# Substitutions in a Minibinder for a DUF3846 Domain-Containing Protein

The target is a DUF3846 domain-containing protein from Parasutterella.

Target sequence: MNQILAVLVTLDPDKSSRVIAREVVFDGTLAEMYRLIDCDTVEHIPLKLSNETVDVFVDEWGRFSSKPLMVITRRLMVFGNALMTQTGAEGEAVSLSDSARREISYLADEYHEITEGEEAGE

Starting binder: SKREIRREFAEALAELNRRYPDELDPIFSGSYFIFDDETAERLIKLLRKLGMNYLVDLFKEFMRLQ

A model of the two together, with the target as the first chain:
Amino acid sequence: MNQILAVLVTLDPDKSSRVIAREVVFDGTLAEMYRLIDCDTVEHIPLKLSNETVDVFVDEWGRFSSKPLMVITRRLMVFGNALMTQTGAEGEAVSLSDSARREISYLADEYHEITEGEEAGE
Amino acid sequence: SKREIRREFAEALAELNRRYPDELDPIFSGSYFIFDDETAERLIKLLRKLGMNYLVDLFKEFMRLQ
């Protein structure tokens, strides 16, 4: 069974307008990507980190939907959920590296509030 | 706060995109937005053209925080 460790970025349903990044596992298929993002077609955005690139997938038609706009980084804003993963040597989806997960976590801390009393990560 | 300003910016930009999609079309890359100095200047000019001075102040504050 293929199990890909990724990060899903969503709008917090309990704290409107708060963007949350959480780790998820999916099987690497387009069908699971569509489910996580809530779309029929994805658009790929390369996100450069310090020493590597992360693949960000979003709804290709999100700009023309009712999905909310989210600030993902200082420069990147997307409509609706964003799925972050990486790509292997043969073009297949692979788990995020440990360094990518750490760097994404730092981005999430800058743009997201994390408190135990608010249960944002439940 | 930074998060409140980012939220207000995102909500305002999404509303502009809904109301004036043709005006926003040159600013987006496909279905996403890359924020840089050129797009910031174009957004400010658009807001002034539309008479939305309150949003100009908000967008300038967002730019200062980035």

Every structure and every binding outcome in this document comes from a model, and none has been measured.

## 1. Phenylalanine 28 to tyrosine

Binding to the target under phenylalanine 28 to tyrosine is predicted to be impaired, so the starting design remains the incumbent. Phe28 sits in a binder loop, against the target's Arg63 and Phe79. Tyr28 keeps both contacts and adds a hydroxyl, for which no hydrogen bond to the target appears. Burying that polar group without a partner may be the cost. Elsewhere, the binder's Ala10 loses its contact with the target's Leu69.

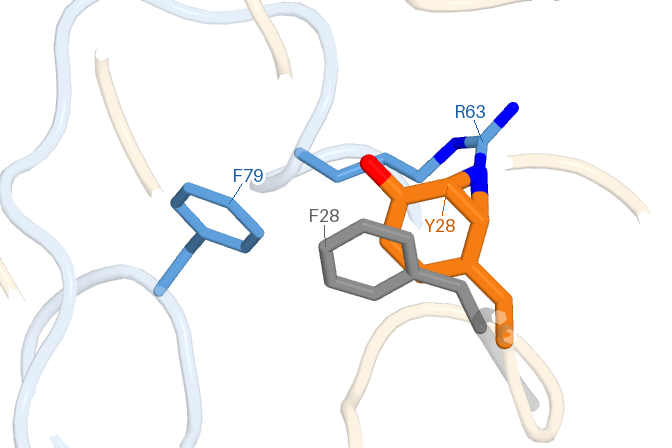
Phenylalanine 28 to tyrosine, with the old side chain in gray, the new one in orange and the target's Arg63 and Phe79 in blue. Throughout, dashed lines are the polar contacts of just the one model drawn; some don't hold up in repeat predictions, and the text doesn't count them.

## 2. Arginine 7 to lysine, with glutamine 66 to asparagine

Relative to the incumbent, arginine 7 to lysine and glutamine 66 to asparagine together are predicted to make the interaction with the target neither stronger nor weaker. The incumbent stays. On helix 1, Lys7 keeps the positive charge of Arg7 and the same contact with the target's Ser17. In the loop at the binder's far end, Asn66 still touches the target's Arg74, but the backbone hydrogen bond that Gln66 made to it is gone. Phe28 also loses Arg63 and Phe79, while Ala14 gains Leu69. These shifts may offset one another, and the pair doesn't show what either substitution does alone.

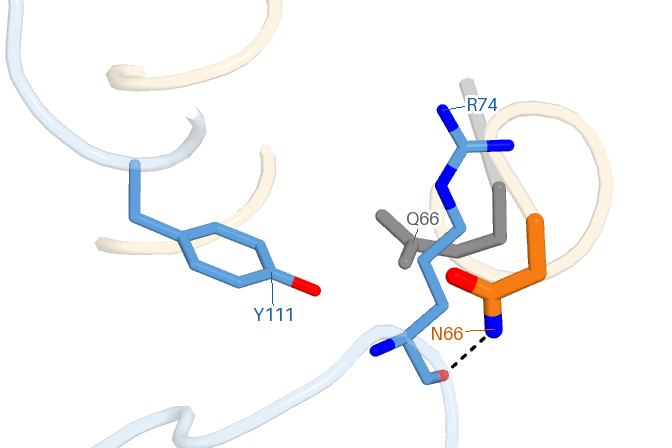
Glutamine 66 to asparagine, near the target's Arg74 and Tyr111.

## 3. Alanine 14 to threonine

With alanine 14 to threonine in place, the target is expected to be engaged worse than by the incumbent, which is kept. Ala14 lies on helix 1, only marginally in contact with the target's Leu69 and Phe79. The Thr14 side chain forms a hydrogen bond to the backbone of Leu69. Meanwhile the binder's Ser31 gives up its side-chain hydrogen bond to Glu43 and gains others, to the backbones of Gly62 and Phe79. On paper the exchange looks favorable, so the contacts do not explain the predicted loss.

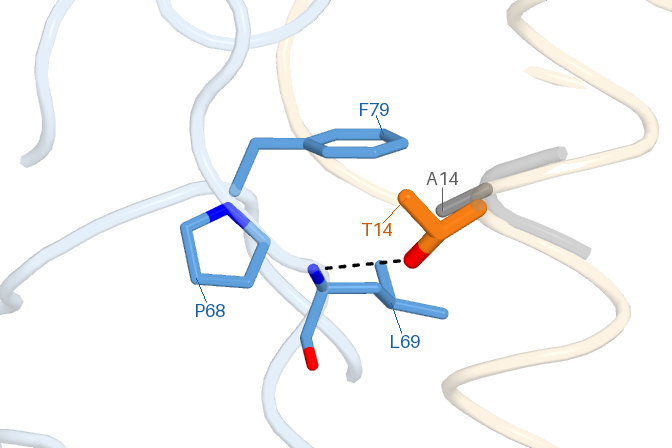
Alanine 14 to threonine, near the target's Pro68, Leu69 and Phe79.

## 4. Leucine 24 to proline, with phenylalanine 33 to tryptophan

This mutant carries leucine 24 to proline and phenylalanine 33 to tryptophan; the model has it binding the target far less readily, and the incumbent stands. Leu24, on helix 2, has only a slight contact with the target's Arg63. Phe33, on strand 1, lies against Met77 and pairs with it backbone to backbone. For the mutant, the model cannot place either new residue reliably, so there are no new contacts to interpret. The larger tryptophan may not fit where phenylalanine did, but the proline could equally be at fault.

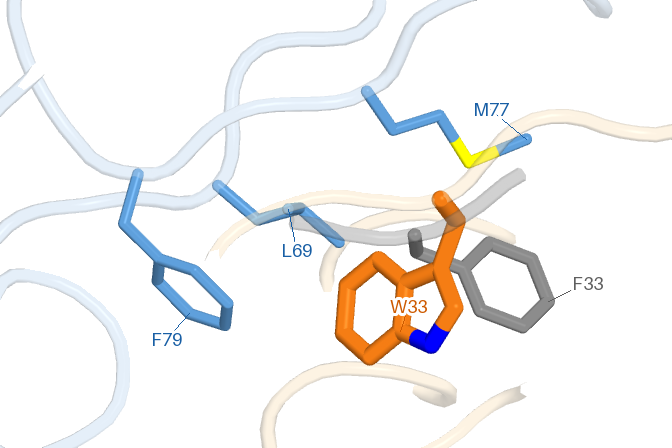
Phenylalanine 33 to tryptophan, near the target's Leu69, Met77 and Phe79.

## 5. Leucine 24 to aspartate

The binder is changed by leucine 24 to aspartate alone, and what follows for predicted binding is impairment. The incumbent is unchanged. An acid on helix 2 near the target's Arg63 might seem attractive on charge, yet Asp24 settles into no lasting contact. Two neighbors also let go of Arg63: Pro21 loses its backbone hydrogen bond and Asp25 its salt bridge. The loss of that charge pairing plausibly outweighs small gains elsewhere, such as Tyr32 reaching the target's Val78.

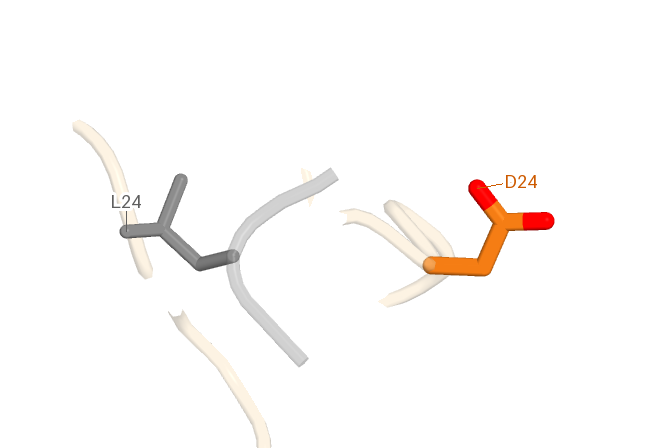
Leucine 24 to aspartate, with the old binder laid onto the new pose and no target residue close enough to be drawn.

## 6. Arginine 3 to isoleucine, with alanine 14 to proline

Where arginine 3 to isoleucine and alanine 14 to proline are made together, this binder's predicted affinity drops steeply, and the incumbent is retained. Arg3, near the start of helix 1, faces a like charge in the target's Arg18. Ile3 removes that clash and rests against Ile114 instead. Pro14 touches Leu69, while Ala10 loses it. Proline generally suits the interior of a helix poorly, which may be the reason, though no mutant here tests either substitution by itself.

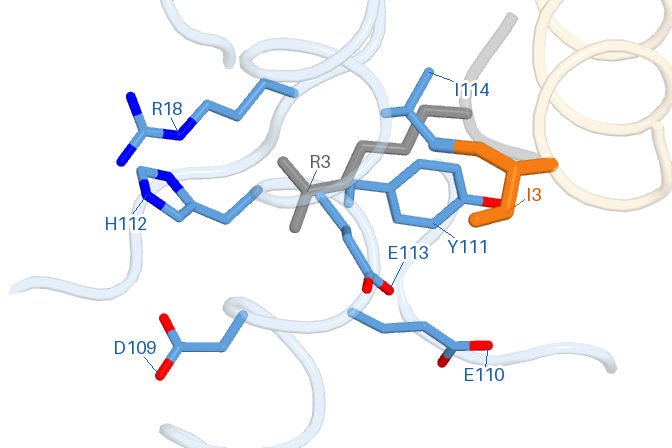
Arginine 3 to isoleucine, near the target's Arg18, Asp109, Glu110, Tyr111, His112, Glu113 and Ile114.

## 7. Alanine 14 to glutamate, with phenylalanine 35 to tyrosine

Binding to the target under alanine 14 to glutamate and phenylalanine 35 to tyrosine is predicted to be preserved, with no gain to carry forward. On helix 1, Glu14 reaches the target's Pro68 and Leu69, and its side chain hydrogen-bonds to the backbone of Leu69. In the loop after strand 1, Tyr35 keeps Met77 but loses both the backbone pairing and the side-chain contact that Phe35 had with Arg75. Gains at one site may balance losses at the other.

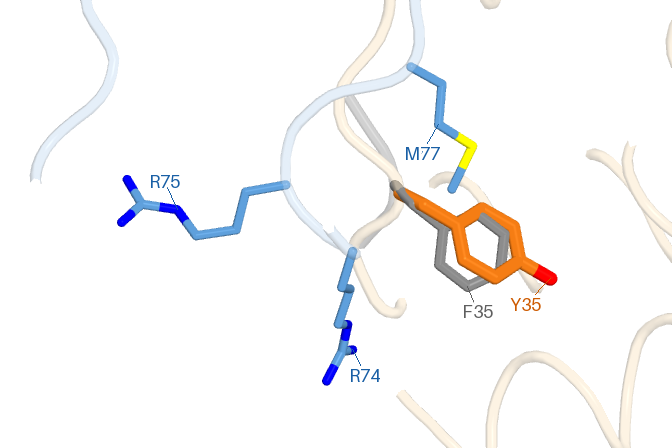
Phenylalanine 35 to tyrosine, near the target's Arg74, Arg75 and Met77.

## 8. Alanine 10 to aspartate, with phenylalanine 35 to proline

Relative to the incumbent, alanine 10 to aspartate with phenylalanine 35 to proline is predicted to make the interaction with the target much weaker. The incumbent holds. Ala10, on helix 1, nestles against the target's Leu69; Asp10 has only faint contact with Leu69 and Val71. Pro35 keeps a backbone hydrogen bond to Arg75 but no longer reaches Met77. A charge facing greasy residues is a likely penalty, as is a lost aromatic ring, and the pair cannot apportion the blame.

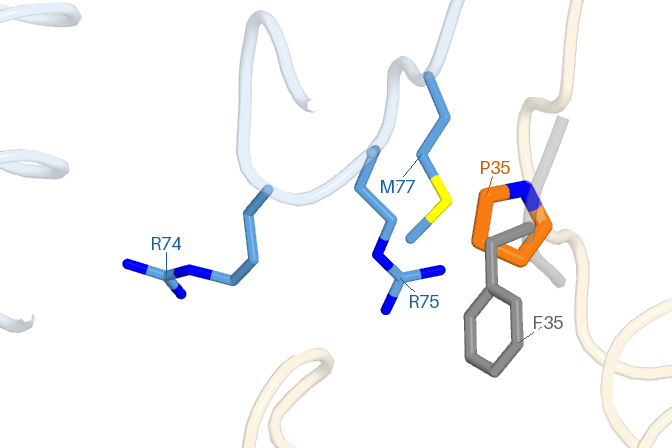
Phenylalanine 35 to proline, near the target's Arg74, Arg75 and Met77.

## 9. Proline 21 to glutamate, with leucine 24 to aspartate

With proline 21 to glutamate and leucine 24 to aspartate in place, the target is modelled as engaged worse than by the incumbent, which remains. Both positions are on helix 2, and neither new acid finds a steady partner. Pro21's backbone hydrogen bond to the target's Arg63 disappears, as does Asp25's salt bridge to the same arginine. Leucine 24 to aspartate was also predicted to weaken binding alone, and lost the same salt bridge, so this result need not reflect the change at 21.

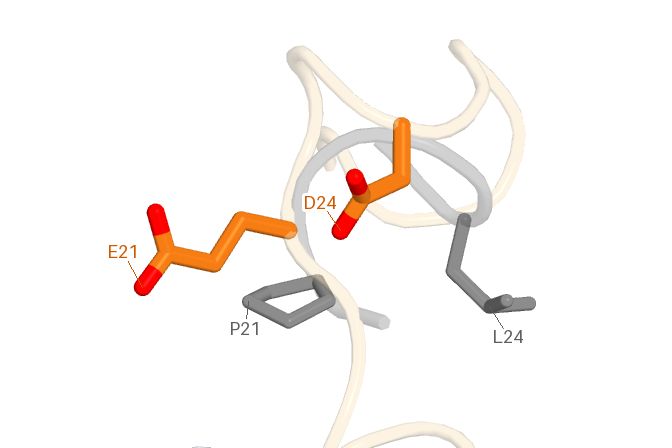
Proline 21 to glutamate and leucine 24 to aspartate, with the old binder laid onto the new pose and no target residue close enough to be drawn.

## 10. Arginine 3 to aspartate, with arginine 7 to asparagine

Carrying arginine 3 to aspartate and arginine 7 to asparagine, the binder is now predicted to bind the target more readily, and this mutant becomes the incumbent. Both positions lie on helix 1. Arg3 sat near the target's Arg18, like facing like; Asp3 forms a salt bridge with it. Asn7 still touches Ser17, as Arg7 did. Replacing repulsion with attraction at position 3 is a plausible source of the gain, but the two substitutions arrive together. Phe28, meanwhile, loses Arg63 and Phe79.

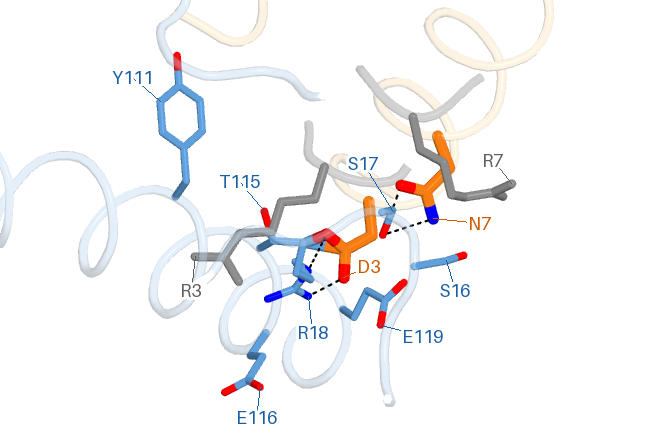
Arginine 3 to aspartate and arginine 7 to asparagine, near the target's Ser16, Ser17, Arg18, Tyr111, Thr115, Glu116 and Glu119.

## 11. Serine 1 to threonine, with phenylalanine 33 to tyrosine

The new incumbent is changed by serine 1 to threonine and phenylalanine 33 to tyrosine. What follows for predicted binding is severe impairment, and neither is kept. Residue 1 has no steady target contact before or after. On strand 1, Phe33 now touches the target's Arg63, Leu69, Met77 and Phe79; Tyr33 keeps only Met77, including the backbone pairing. Asp3 also loses its salt bridge to Arg18. A polar hydroxyl among greasy side chains may be to blame, though the paired change leaves some doubt.

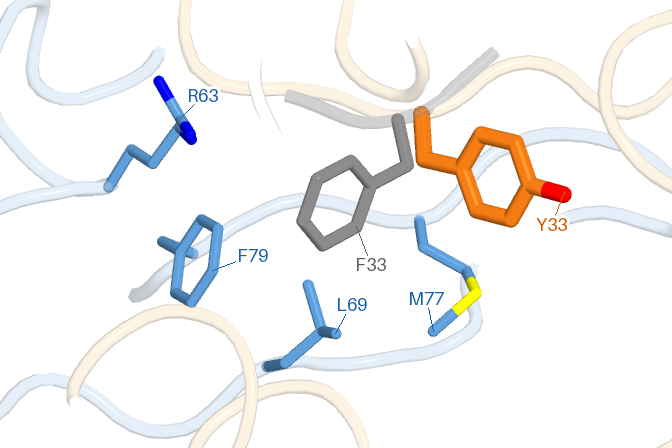
Phenylalanine 33 to tyrosine, near the target's Arg63, Leu69, Met77 and Phe79.

## 12. Arginine 6 to leucine, with phenylalanine 35 to tyrosine

Where arginine 6 to leucine and phenylalanine 35 to tyrosine are made, this binder's predicted affinity is preserved, and the incumbent stays. Arg6, on helix 1, lies against the target's Val71 and Tyr111; Leu6 keeps Val71 and swaps Tyr111 for Arg74. Tyr35 retains its contact and backbone pairing with Arg75 but loses Met77. Phe33 also gives up three of its four partners, keeping Met77. Why so much rearrangement costs nothing overall is not evident from the contacts.

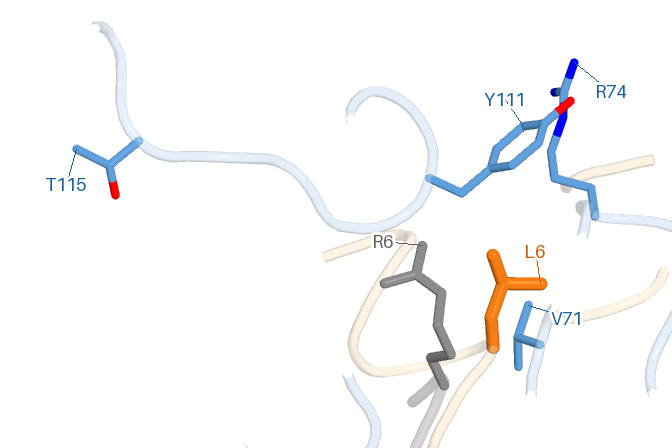
Arginine 6 to leucine, near the target's Val71, Arg74, Tyr111 and Thr115.

## 13. Asparagine 17 to aspartate, with isoleucine 34 to tyrosine

Binding to the target under asparagine 17 to aspartate and isoleucine 34 to tyrosine is predicted to be impaired, so the incumbent is untouched. At the end of helix 1, the Asn17 side chain hydrogen-bonds to the target's Arg63 and to its backbone, and also touches Phe79. Asp17 replaces all this with a salt bridge to Arg63. On strand 1, Tyr34 lies against Arg75, which Ile34 scarcely met. Leu13 loses Leu69, and Pro21 its backbone hydrogen bond to Arg63. The added charge pairing probably does not repay these losses.

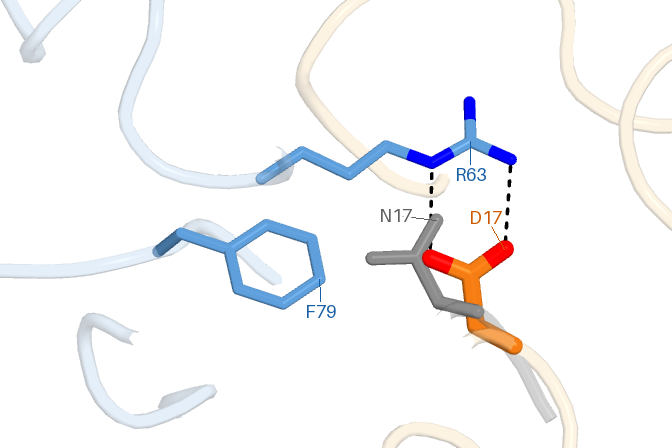
Asparagine 17 to aspartate, near the target's Arg63 and Phe79.

## 14. Phenylalanine 33 to leucine, with isoleucine 34 to tryptophan

Relative to the incumbent, phenylalanine 33 to leucine with isoleucine 34 to tryptophan is predicted to make the interaction with the target stronger, and both are carried forward. On strand 1, Leu33 keeps Met77 and the backbone pairing with it, but gives up Arg63, Leu69 and Phe79. Next to it, Trp34 covers the target's Ile45, Arg75 and Leu76. Phe28 regains Arg63 and Phe79, whereas Asp3 loses its salt bridge to Arg18. The broad tryptophan surface may account for the gain, but neither substitution is isolated.

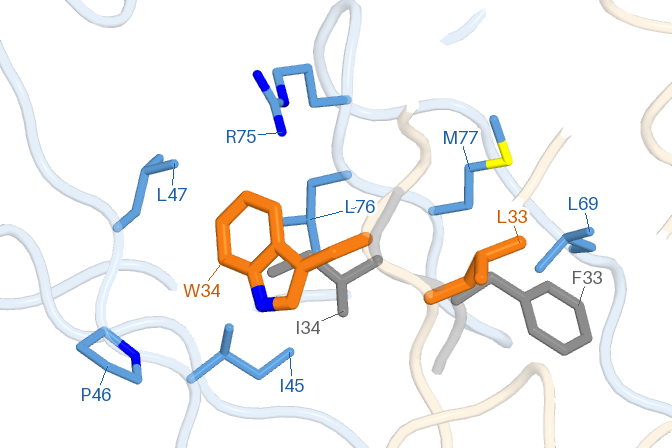
Phenylalanine 33 to leucine and isoleucine 34 to tryptophan, near the target's Ile45, Pro46, Leu47, Leu69, Arg75, Leu76 and Met77.

## 15. Asparagine 7 to arginine

With asparagine 7 to arginine in place, the target is predicted to be engaged better than by the incumbent, and this mutant takes over. The substitution restores the starting residue on helix 1. Asn7 and Arg7 both touch the target's Ser17, and no other contact changes, so the contacts leave the gain unexplained. It does hint that asparagine 7 was not what helped when it arrived alongside aspartate 3.

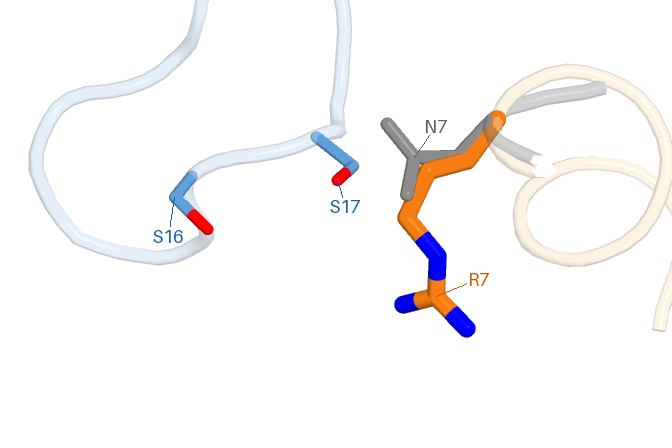
Asparagine 7 to arginine, near the target's Ser16 and Ser17.

## 16. Aspartate 25 to glutamate, with serine 29 to alanine

Carrying aspartate 25 to glutamate and serine 29 to alanine, the binder is now expected to bind the target less readily, and the incumbent is kept. On helix 2, Asp25 holds a salt bridge with the target's Arg63. Glu25 has the same charge on a longer side chain, yet makes only slight contact. In the loop, residue 29 stays at the margin of Glu43 either way. The lost salt bridge is the likelier cause, though Ser31 also drops its hydrogen bonds to the backbones of Glu60 and Gly62.

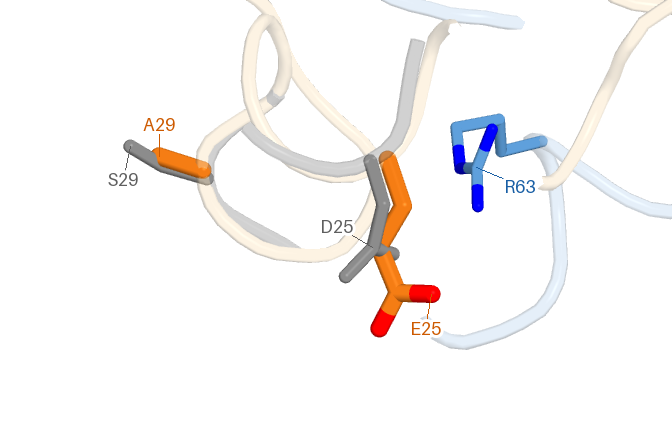
Aspartate 25 to glutamate and serine 29 to alanine, near the target's Arg63.

## 17. Aspartate 3 to asparagine, with arginine 7 to isoleucine

The binder is changed by aspartate 3 to asparagine and arginine 7 to isoleucine, and what follows for predicted binding is impairment. The incumbent remains. In it, Asp3 sits near a like charge, the target's Glu113. Asn3 removes that repulsion but finds only weak contacts around Arg18 and Glu113. Ile7 still meets Ser17. Arg6 gains a salt bridge with Glu110, while Trp34 loses Ile45. Both substitutions erase a charge on helix 1, which may matter, but the contacts do not settle it.

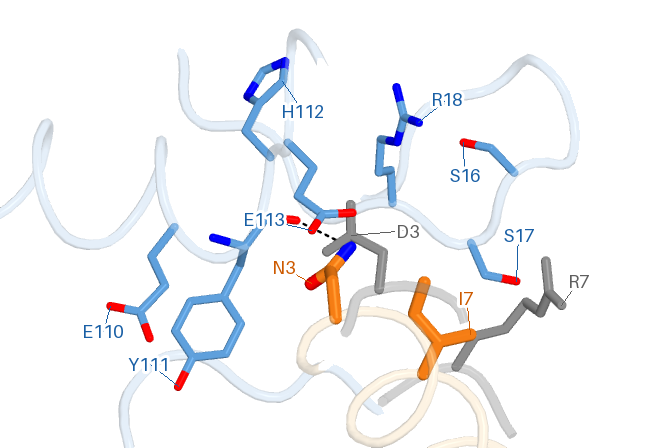
Aspartate 3 to asparagine and arginine 7 to isoleucine, near the target's Ser16, Ser17, Arg18, Glu110, Tyr111, His112 and Glu113.

## 18. Tryptophan 34 to glutamate

Where tryptophan 34 to glutamate is made, this binder's predicted affinity slips, and the incumbent stands. Trp34 spreads over the target's Ile45, Leu47, Arg75 and Leu76. Glu34 retains only a trace of contact with Arg75 and Leu76, and no salt bridge to that arginine appears. Losing a large aromatic surface is the probable reason. Because this substitution is made alone, it supports tryptophan over glutamate directly.

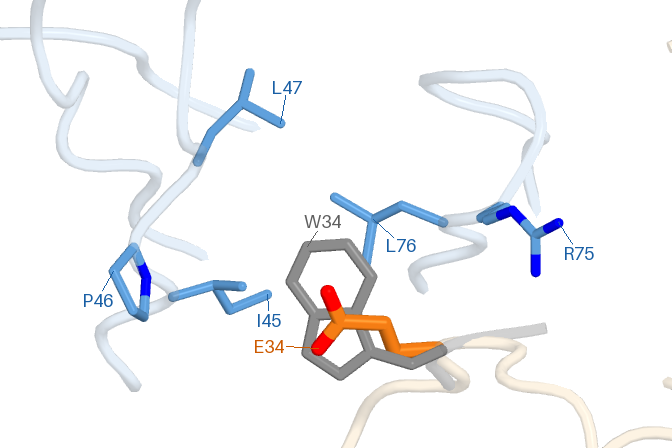
Tryptophan 34 to glutamate, near the target's Ile45, Pro46, Leu47, Arg75 and Leu76.

## 19. Phenylalanine 9 to asparagine

Binding to the target under phenylalanine 9 to asparagine is predicted to be preserved, and the incumbent is not replaced. Phe9, on helix 1, lies against the target's Val71 and Met77, while Asn9 just grazes Met77. Nearby, Arg6 picks up Val71 and Leu13 turns from Leu69 to Met77. Those neighbors may cover for the missing ring.

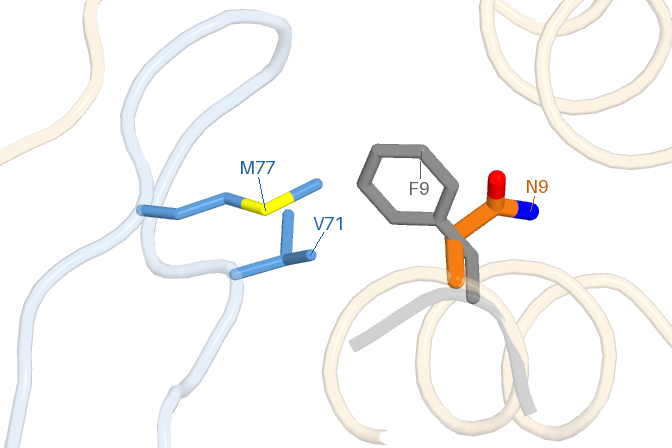
Phenylalanine 9 to asparagine, near the target's Val71 and Met77.

## The overall best

The best design is the mutant reached by restoring arginine 7. It differs from the start by aspartate 3, leucine 33 and tryptophan 34, and is predicted to bind far better.

Final binder: SKDEIRREFAEALAELNRRYPDELDPIFSGSYLWFDDETAERLIKLLRKLGMNYLVDLFKEFMRLQ

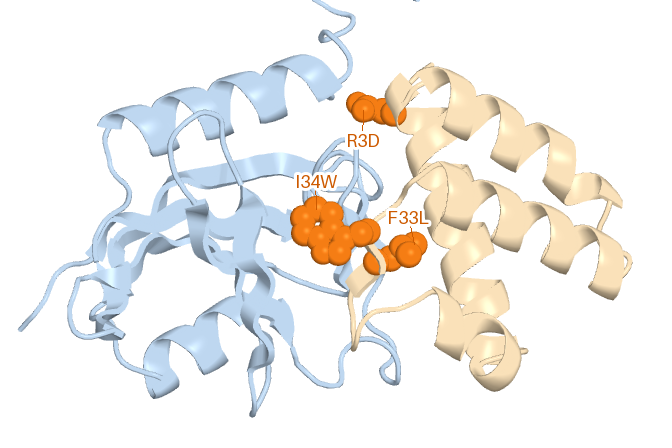
The whole final complex, with the target in pale blue, the binder in pale orange and the side chains that differ from the start as orange spheres.

## What this target wants from a binder

The predictions favor a broad aromatic side chain at position 34, over the target's Ile45, Leu47, Arg75 and Leu76. Tryptophan beats glutamate there in a direct comparison; tyrosine fared worse than isoleucine, but only alongside a change at 17. At 33, leucine or phenylalanine against Met77 is favored, and tyrosine and tryptophan look risky, though each was tried with a partner.

The target's Arg63 is a second anchor. The predictions favor asparagine at 17, aspartate at 25 and the backbone hydrogen bond from proline 21, and they advise against aspartate at 24. Keep phenylalanine, not tyrosine, at 28.

On helix 1, keep a small, uncharged residue at 10, and avoid threonine and probably proline at 14. Aspartate at 3 appears useful, although its salt bridge to Arg18 does not persist in the final design. At 7, arginine is preferred to asparagine, for reasons the contacts do not show, and lysine may serve as well. Position 9 tolerates asparagine, and position 35 seems to accept tyrosine but perhaps not proline.